Scientist: The target is a protein identified as Toxin, possibly a single domain of it: MIKNKSIRYSFKKNEFLKEQRDISFEDVILALESGKLLDDIEHPNKEKYPNQNIFIILIEIKDYVYLVPYVEDDTSIFLKTIIPSRQMNKKYNKGVSK

The starting nanobody, numbered sequentially along its chain, is: QVQLVESGGGLVQAGGSLRLSCTASGYDGTFTYMAWYRQAPGKERELVAAITKREVAIYADSVKGRFTISRDNTKNTVSLQMDSLKPEDTAVYYCNARDTNLATGEVYDFWGQGTQVTVSS

Predicted structure:
């Protein structure tokens, strides 16, 4: 049974992302709620990051594809960071190589 | 050929409940995600809820706590339980299934024809 889980993140990490990368977890939440999720996968490095998963999302205001590592428990989805991905952007954002 | 068939729409009084169902046929795999969108007259189509192949559910703020999405991957069926319905939930509801090929980057969206939900005051 799948329930509404709260999306959580570190305030300090969010301030770092805003300051250093001009992107925020609020941008991710908007993308998720706007149908911009492209894929939801297990972290490929299971040895180093067991139980982490990755949202692959298009953030329209950036016109770019990002990886958003997250962990999940019974009540929440915790977003870890926001990483631009040239490889995934090239694959999913066809017609314009960035 | 992928075909999505919705059912469960109708007329209901405010505060009532409906359950939408959608089954995809002609697809031999697991969709990346399945979703419900809605479109009211004069408005753009908006996401209501989505559920990934990992069964992570995502909801629009306006429906959180009232709607519950679920999927059955063996039958390629997605359902939307809609409780505590409000007149503003009145719309045509569309089933969506997305197939994303991670290796090639190809994304295909499949759409049903829609089912009307009308909530009277």
């Amino acid at each position: 049974m799948i329930k509404n889980k709260s999306i959580r993140y570190s305030f300090k990490k969010n301030e770092f992302l805003k300051e250093q990368r001009d992107i925020s977890f609020e941008d991710v939440i908007l993308a998720l709620e706007s149908g911009k999720l492209l894929d939801d996968i297990e972290h490929p490095n299971k040895e180093k990051y067991p139980n982490q998963n990755i949202f692959i999302i298009l953030i329209e205001i950036k016109d770019y594809v990002y990886l958003v590592p997250y962990v999940e428990d019974d009540t929440s989805i915790f977003l870890k960071t926001i990483i631009p991905s040239r490889q995934m952007n090239k694959k999913y954002n066809k017609g314009v190589s960035k | 050929q992928v075909q999505l068939v919705e059912s469960g729409g109708g007329l209901v009084q405010a505060g009532g409940s409906l359950r939408l169902s959608c089954t995809a046929s002609g697809y031999d795999g697991t969709f990346t995600y399945m979703a419900w969108y809605r479109q009211a007259p004069g408005k753009e189509r908006e996401l209501v809820a989505a559920i990934t192949k990992r069964e992570v559910a995502i909801y629009a703020d306006s429906v959180k706590g009232r709607f519950t999405i679920s999927r059955d991957n063996t039958k390629n069926t997605v359902s939307l339980q809609m409780d505590s319905l409000k007149p503003e939930d009145t719309a045509v509801y569309y089933c969506n299934a997305r197939d994303t090929n991670l290796a090639t980057g190809e994304v295909y969206d499949f759409w049903g024809q829609g089912t009307q939900v009308t909530v009277s005051s």

Colleague: All structures and binding effects here are predicted, and none are measured.

Scientist: What happens if we change the binder's tyrosine 33 to leucine, in CDR1?

Colleague: Computed binding goes up. Tyr33 only grazes the target's Gly35 and Leu37, whereas leucine packs against its Asp39. The pose shifts, and binder Thr32 gains a hydrogen bond to Asp39, although binder Lys53 loses its salt bridge there. The smaller side chain may let the loop settle better. This mutant becomes the parent sequence.

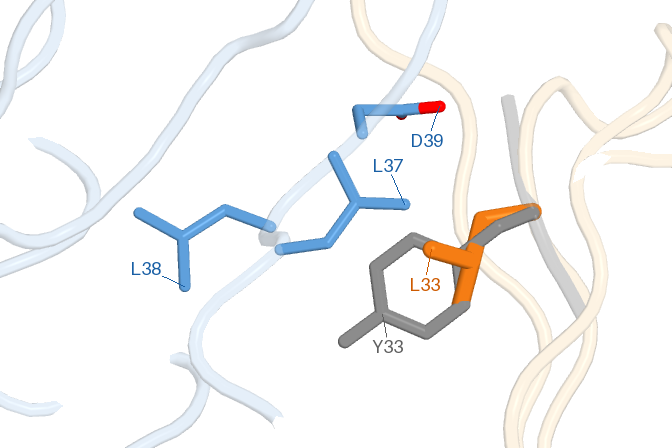
Tyrosine 33 to leucine near target Leu37 and Asp39, with the old binder overlaid on the new pose (old side chain gray, new orange, target blue). In every panel, a dashed line is a polar contact in that particular model; the text goes by what most predictions agree on, which may be fewer bonds.

Scientist: And next door, threonine 32 to histidine?

Colleague: The modelled interface deteriorates. Histidine touches the target's Asp39 and Ile41 but gives up threonine's hydrogen bond to Asp39, which probably matters more than simple contact.

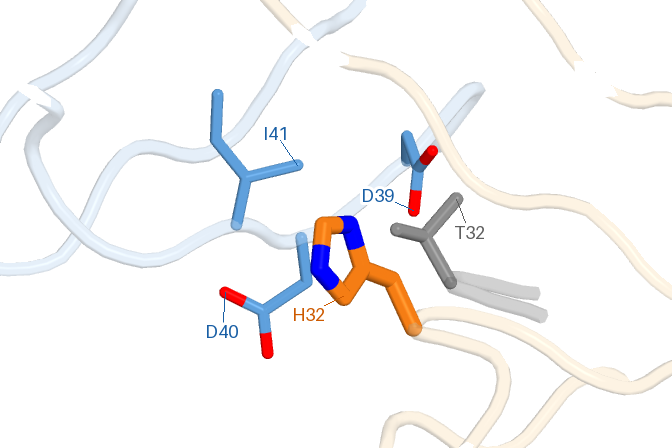
Threonine 32 to histidine, beside target Asp39, Asp40 and Ile41.

Scientist: What about threonine 32 to glutamate?

Colleague: That is predicted to impair binding severely. Glutamate keeps only the packing on target Ile41, and its negative charge is likely unwelcome near target Asp39 and Asp40. Binder Arg54 also loses its salt bridge to target Glu72.

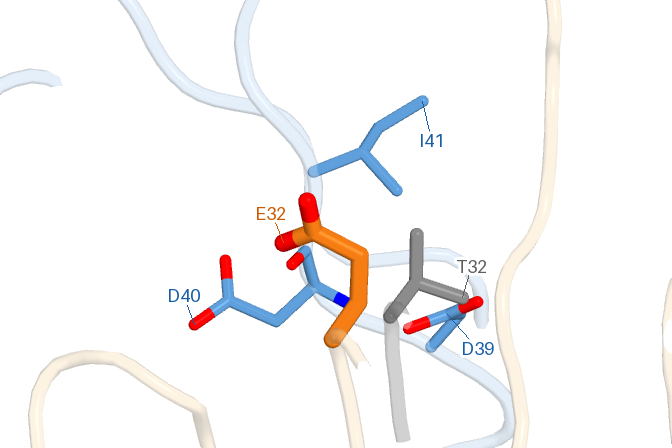
Threonine 32 to glutamate, beside target Asp39, Asp40 and Ile41.

Scientist: In CDR3, how does valine 107 to tyrosine fare?

Colleague: Computed binding goes down sharply. Valine rests against Met88, Lys91 and Tyr92 on a target helix. Tyrosine loses Met88, perhaps because its ring cannot sit where the compact valine does.

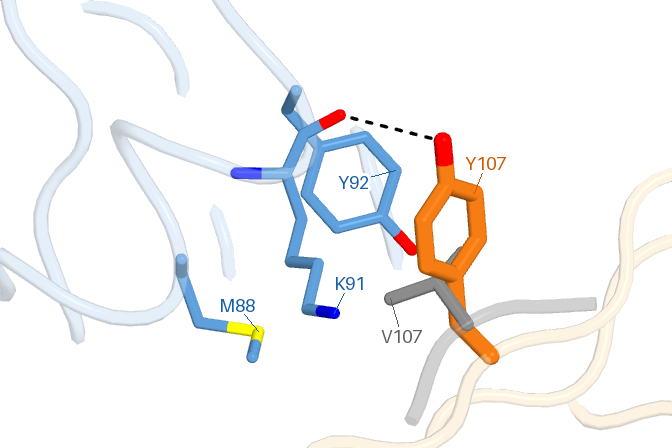
Valine 107 to tyrosine, with target Met88, Lys91 and Tyr92.

Scientist: Suppose we combine leucine 102 to valine with aspartate 109 to alanine, both in CDR3.

Colleague: The modelled interface deteriorates greatly. Leu102 packs among the target's Ile41, Pro44, Leu67 and Met88, and the shorter valine no longer reaches Leu67. Asp109 has only marginal contact, and alanine has none that lasts. An underfilled hydrophobic patch is plausible, but the two effects cannot be separated.

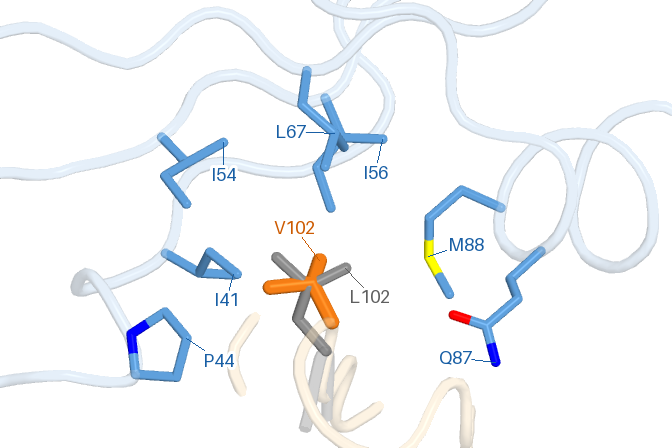
Leucine 102 to valine, among target Ile41, Pro44, Leu67 and Met88.

Scientist: What does valine 107 to phenylalanine do?

Colleague: It is predicted to impair binding, though less than tyrosine. This ring also keeps target Lys91 and Tyr92 while losing Met88, suggesting a problem of shape that removing the hydroxyl does not solve.

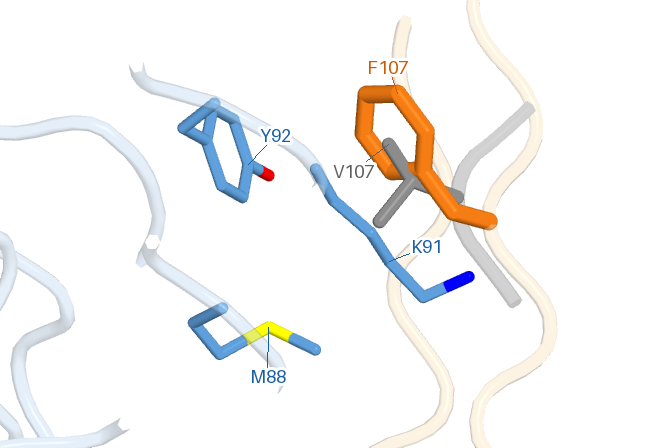
Valine 107 to phenylalanine, with target Met88, Lys91 and Tyr92.

Scientist: How about threonine 32 to lysine, together with isoleucine 58 to leucine in CDR2?

Colleague: Computed binding goes down a long way. Lysine forms a salt bridge with target Asp39 but loses threonine's hydrogen bond and its contact with target Ile41. Ile58 packs on the target's Gly35 and Leu37, while leucine merely brushes Leu32 and Leu37. The pose shifts, and either substitution could be responsible.

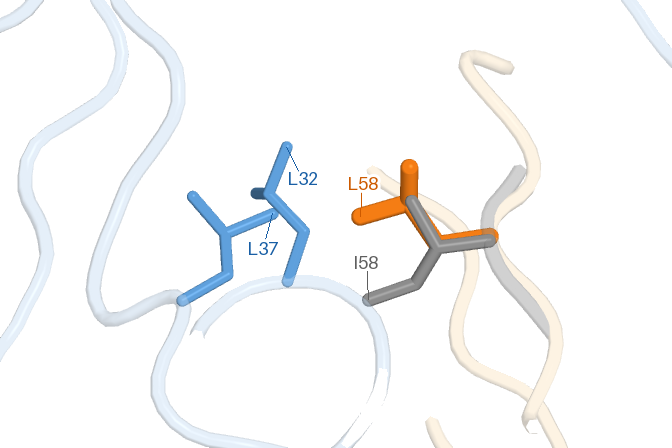
Isoleucine 58 to leucine near target Leu32 and Leu37, with the old binder overlaid on the new pose.

Scientist: And alanine 57 to arginine in CDR2, with valine 107 to glutamine?

Colleague: The modelled interface deteriorates substantially. Either residue at 57 hardly meets target Ile2. Glutamine retains target Tyr92 but loses Met88 and Lys91. That fits a preference for a compact hydrophobic residue at 107, although arginine may contribute.

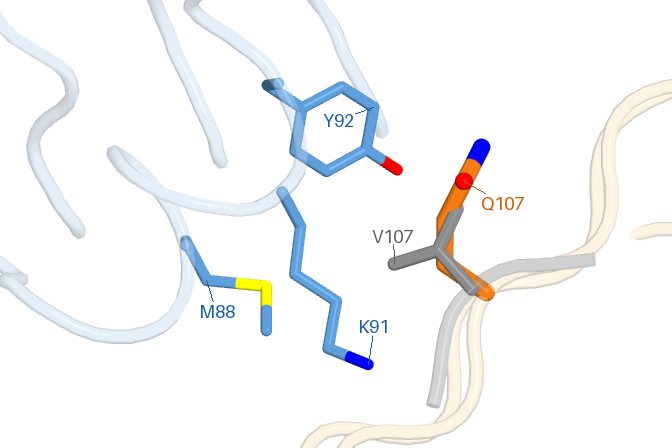
Valine 107 to glutamine, with target Met88, Lys91 and Tyr92.

Scientist: What comes of arginine 98 to lysine, in CDR3?

Colleague: Computed binding goes down. Both pack on target Tyr92, but only arginine hydrogen-bonds to the backbone of target Leu38. The charge is unchanged, so the reach and geometry of the guanidinium group seem to count.

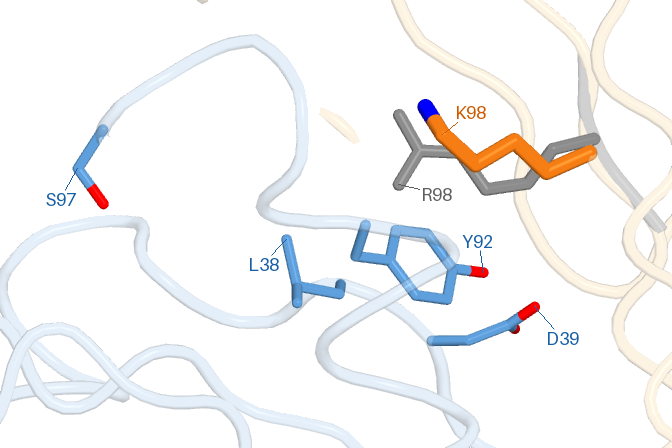
Arginine 98 to lysine, near target Leu38, Asp39 and Tyr92.

Scientist: What if we pair tyrosine 59 to lysine in CDR2 with threonine 100 to aspartate in CDR3?

Colleague: The pair is predicted to impair binding severely, and the mutant cannot be placed reliably on the target. In the parent sequence, Tyr59 skims target Glu33, while Thr100 hydrogen-bonds to target Asp39 and Tyr92 and packs on Ile56. Aspartate could repel Asp39, but that remains a guess.

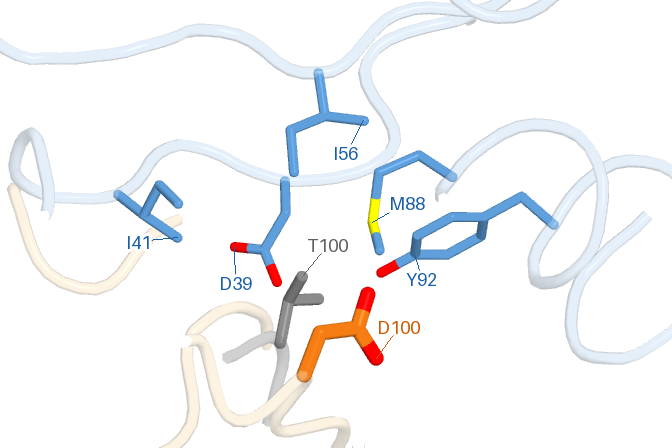
Threonine 100 to aspartate, overlaid on the earlier pose near target Asp39, Ile56 and Tyr92.

Scientist: And isoleucine 58 to valine with aspartate 109 to serine?

Colleague: The modelled interface improves. Valine keeps isoleucine's packing on target Gly35 and Leu37, and serine drops aspartate's faint touch on target Val96 and Ser97. These contacts do not explain the gain, and neither substitution can take sole credit. Both enter the parent sequence.

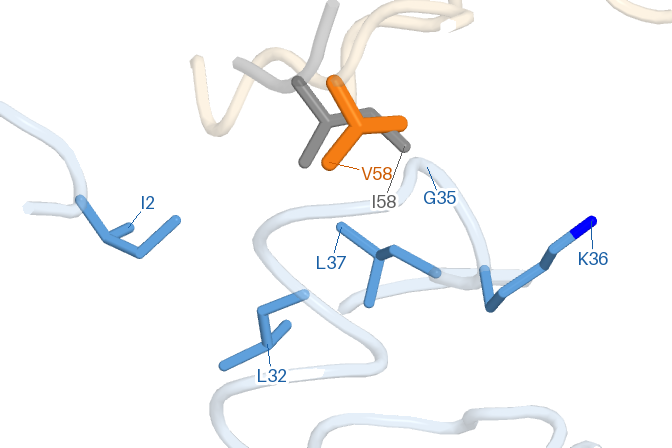
Isoleucine 58 to valine, near target Leu32, Gly35 and Leu37.

Scientist: What is the effect of threonine 52 to serine, in CDR2?

Colleague: Computed binding goes up. Serine preserves the hydrogen bond and packing with target Asp40. Elsewhere, binder Leu33 gains contact with target Leu37 as binder Val56 loses it, framework Leu47 meets target Gly35, and the backbone of binder Thr100 bonds to target Asp39. Shedding a methyl group may allow a closer fit. Ser52 joins the parent sequence.

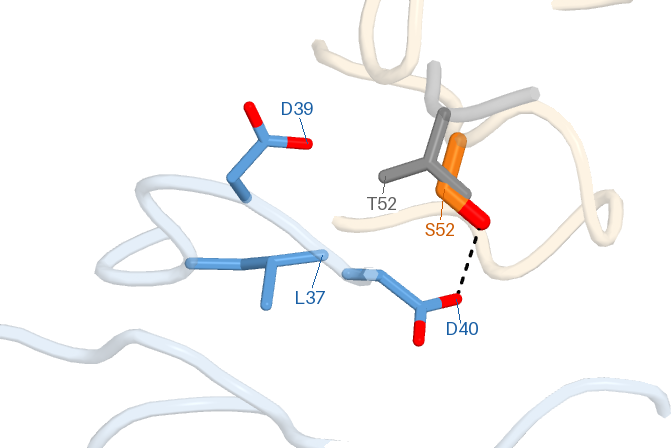
Threonine 52 to serine, with target Leu37, Asp39 and Asp40.

Scientist: How does threonine 100 to valine turn out?

Colleague: The modelled interface deteriorates sharply. Valine still touches target Asp39, but the hydrogen bonds to Asp39 and Tyr92 disappear, along with packing on target Ile56 and Met88. Since the two side chains are nearly the same shape, the hydroxyl looks decisive.

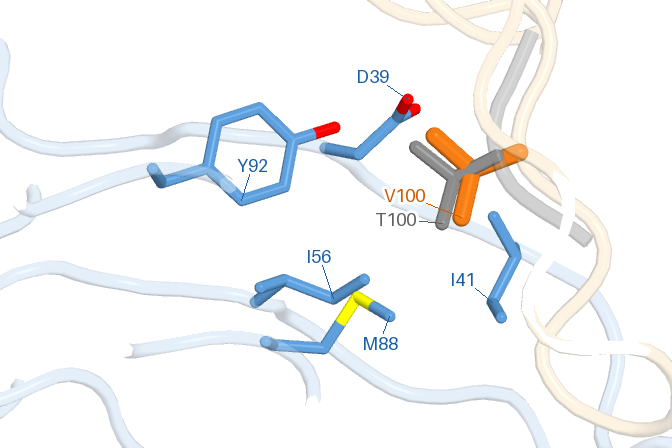
Threonine 100 to valine, among target Asp39, Ile56, Met88 and Tyr92.

Scientist: And threonine 100 to phenylalanine?

Colleague: Computed binding goes down steeply. The ring packs on target Ile41 and Met88 but makes none of threonine's hydrogen bonds. Binder Leu102 also loses target Leu67, and binder Val107 loses Met88, so the bulk may displace its neighbors.

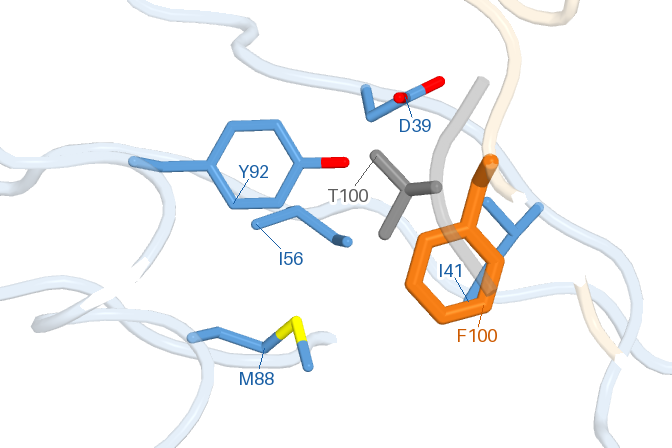
Threonine 100 to phenylalanine, among target Asp39, Ile41, Met88 and Tyr92.

Scientist: What about leucine 33 to proline, plus glutamate 55 to aspartate in CDR2?

Colleague: Together they are predicted to impair binding greatly, leaving no trustworthy pose. Leu33 normally packs on target Leu37 and Asp39, while Glu55 scarcely reaches target Lys3. Proline restricts the backbone and might distort CDR1, though its effect is not isolated.

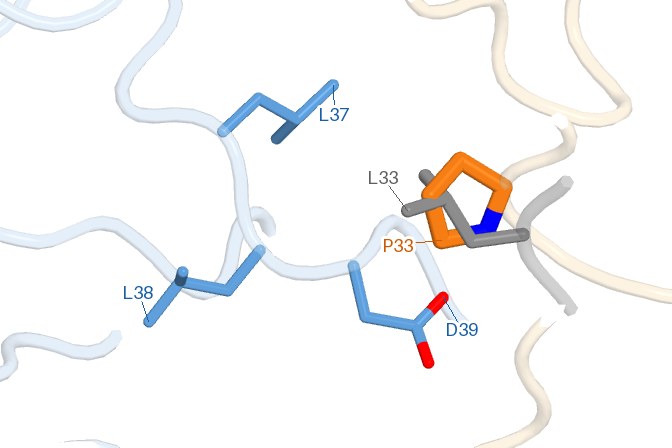
Leucine 33 to proline, near target Leu37, Leu38 and Asp39.

Scientist: Suppose we make glutamate 55 to arginine and valine 56 to isoleucine.

Colleague: Computed binding stays about level. Position 55 remains on the fringe of target Lys3 despite the reversed charge, and isoleucine packs on the target's Ile2, Lys3 and Phe55 just as valine does. The parent sequence stays as it is.

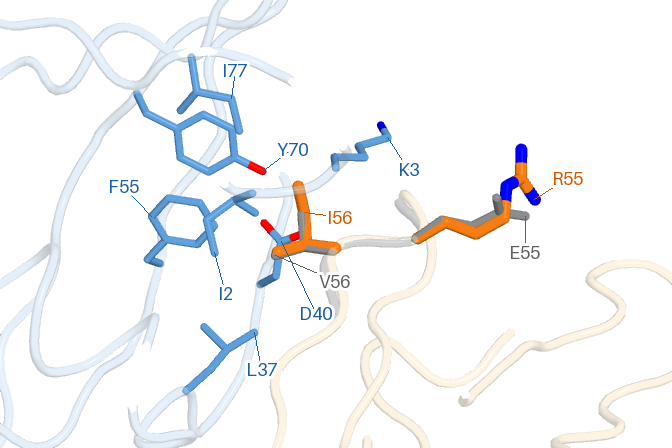
Valine 56 to isoleucine and glutamate 55 to arginine, near target Ile2, Lys3 and Phe55.

Scientist: And valine 56 to threonine?

Colleague: The modelled interface is about as good as before. Threonine keeps target Ile2 and Phe55, trades Lys3 for Leu37, and hydrogen-bonds to target Asp40. Binder Thr100 loses its backbone bond to target Asp39, so gains and losses may cancel. The substitution is not kept.

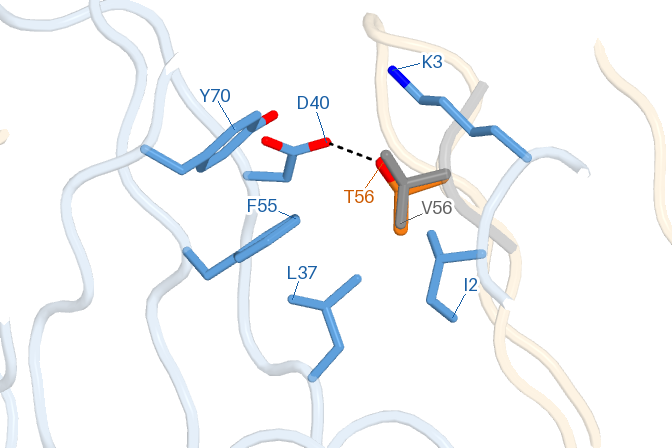
Valine 56 to threonine, near target Ile2, Leu37, Asp40 and Phe55.

Scientist: Which design comes out best overall?

Colleague: The one carrying tyrosine 33 to leucine, threonine 52 to serine, isoleucine 58 to valine and aspartate 109 to serine. Its computed binding is far above the starting design's, with a confidently modelled interface.

Its sequence is: QVQLVESGGGLVQAGGSLRLSCTASGYDGTFTLMAWYRQAPGKERELVAAISKREVAVYADSVKGRFTISRDNTKNTVSLQMDSLKPEDTAVYYCNARDTNLATGEVYSFWGQGTQVTVSS

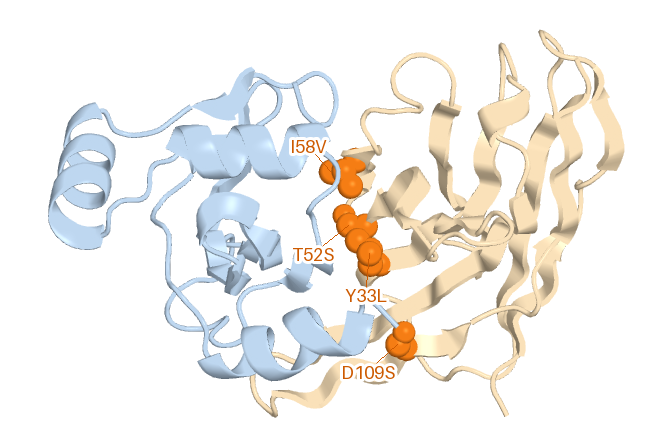
The whole final complex, with the target pale blue, the binder pale orange and the side chains that differ from the start as orange spheres.

Scientist: So what does this target want from a binder?

Colleague: The predictions favor small hydroxyl side chains facing the target's acidic strand: binder Thr32 and Thr100 at Asp39, and Ser52 at Asp40. They favor arginine at binder 98, reaching the backbone of target Leu38. Binder Arg54, never varied, adds bonds to target Asn53, Tyr70 and Glu72.

Around that polar center, they favor aliphatic residues of the appropriate size: binder Leu33 and Val58 by target Leu37, Val107 against the helix bearing Met88 and Tyr92, and probably Leu102 reaching target Leu67. Binder positions 55 and 56 appear more tolerant.

The predictions argue against rings at binder 32, 100 and 107, negative charge beside target Asp39, and losing the hydroxyl at 100. Proline at binder 33 is also suspect, though it appears only in a pair.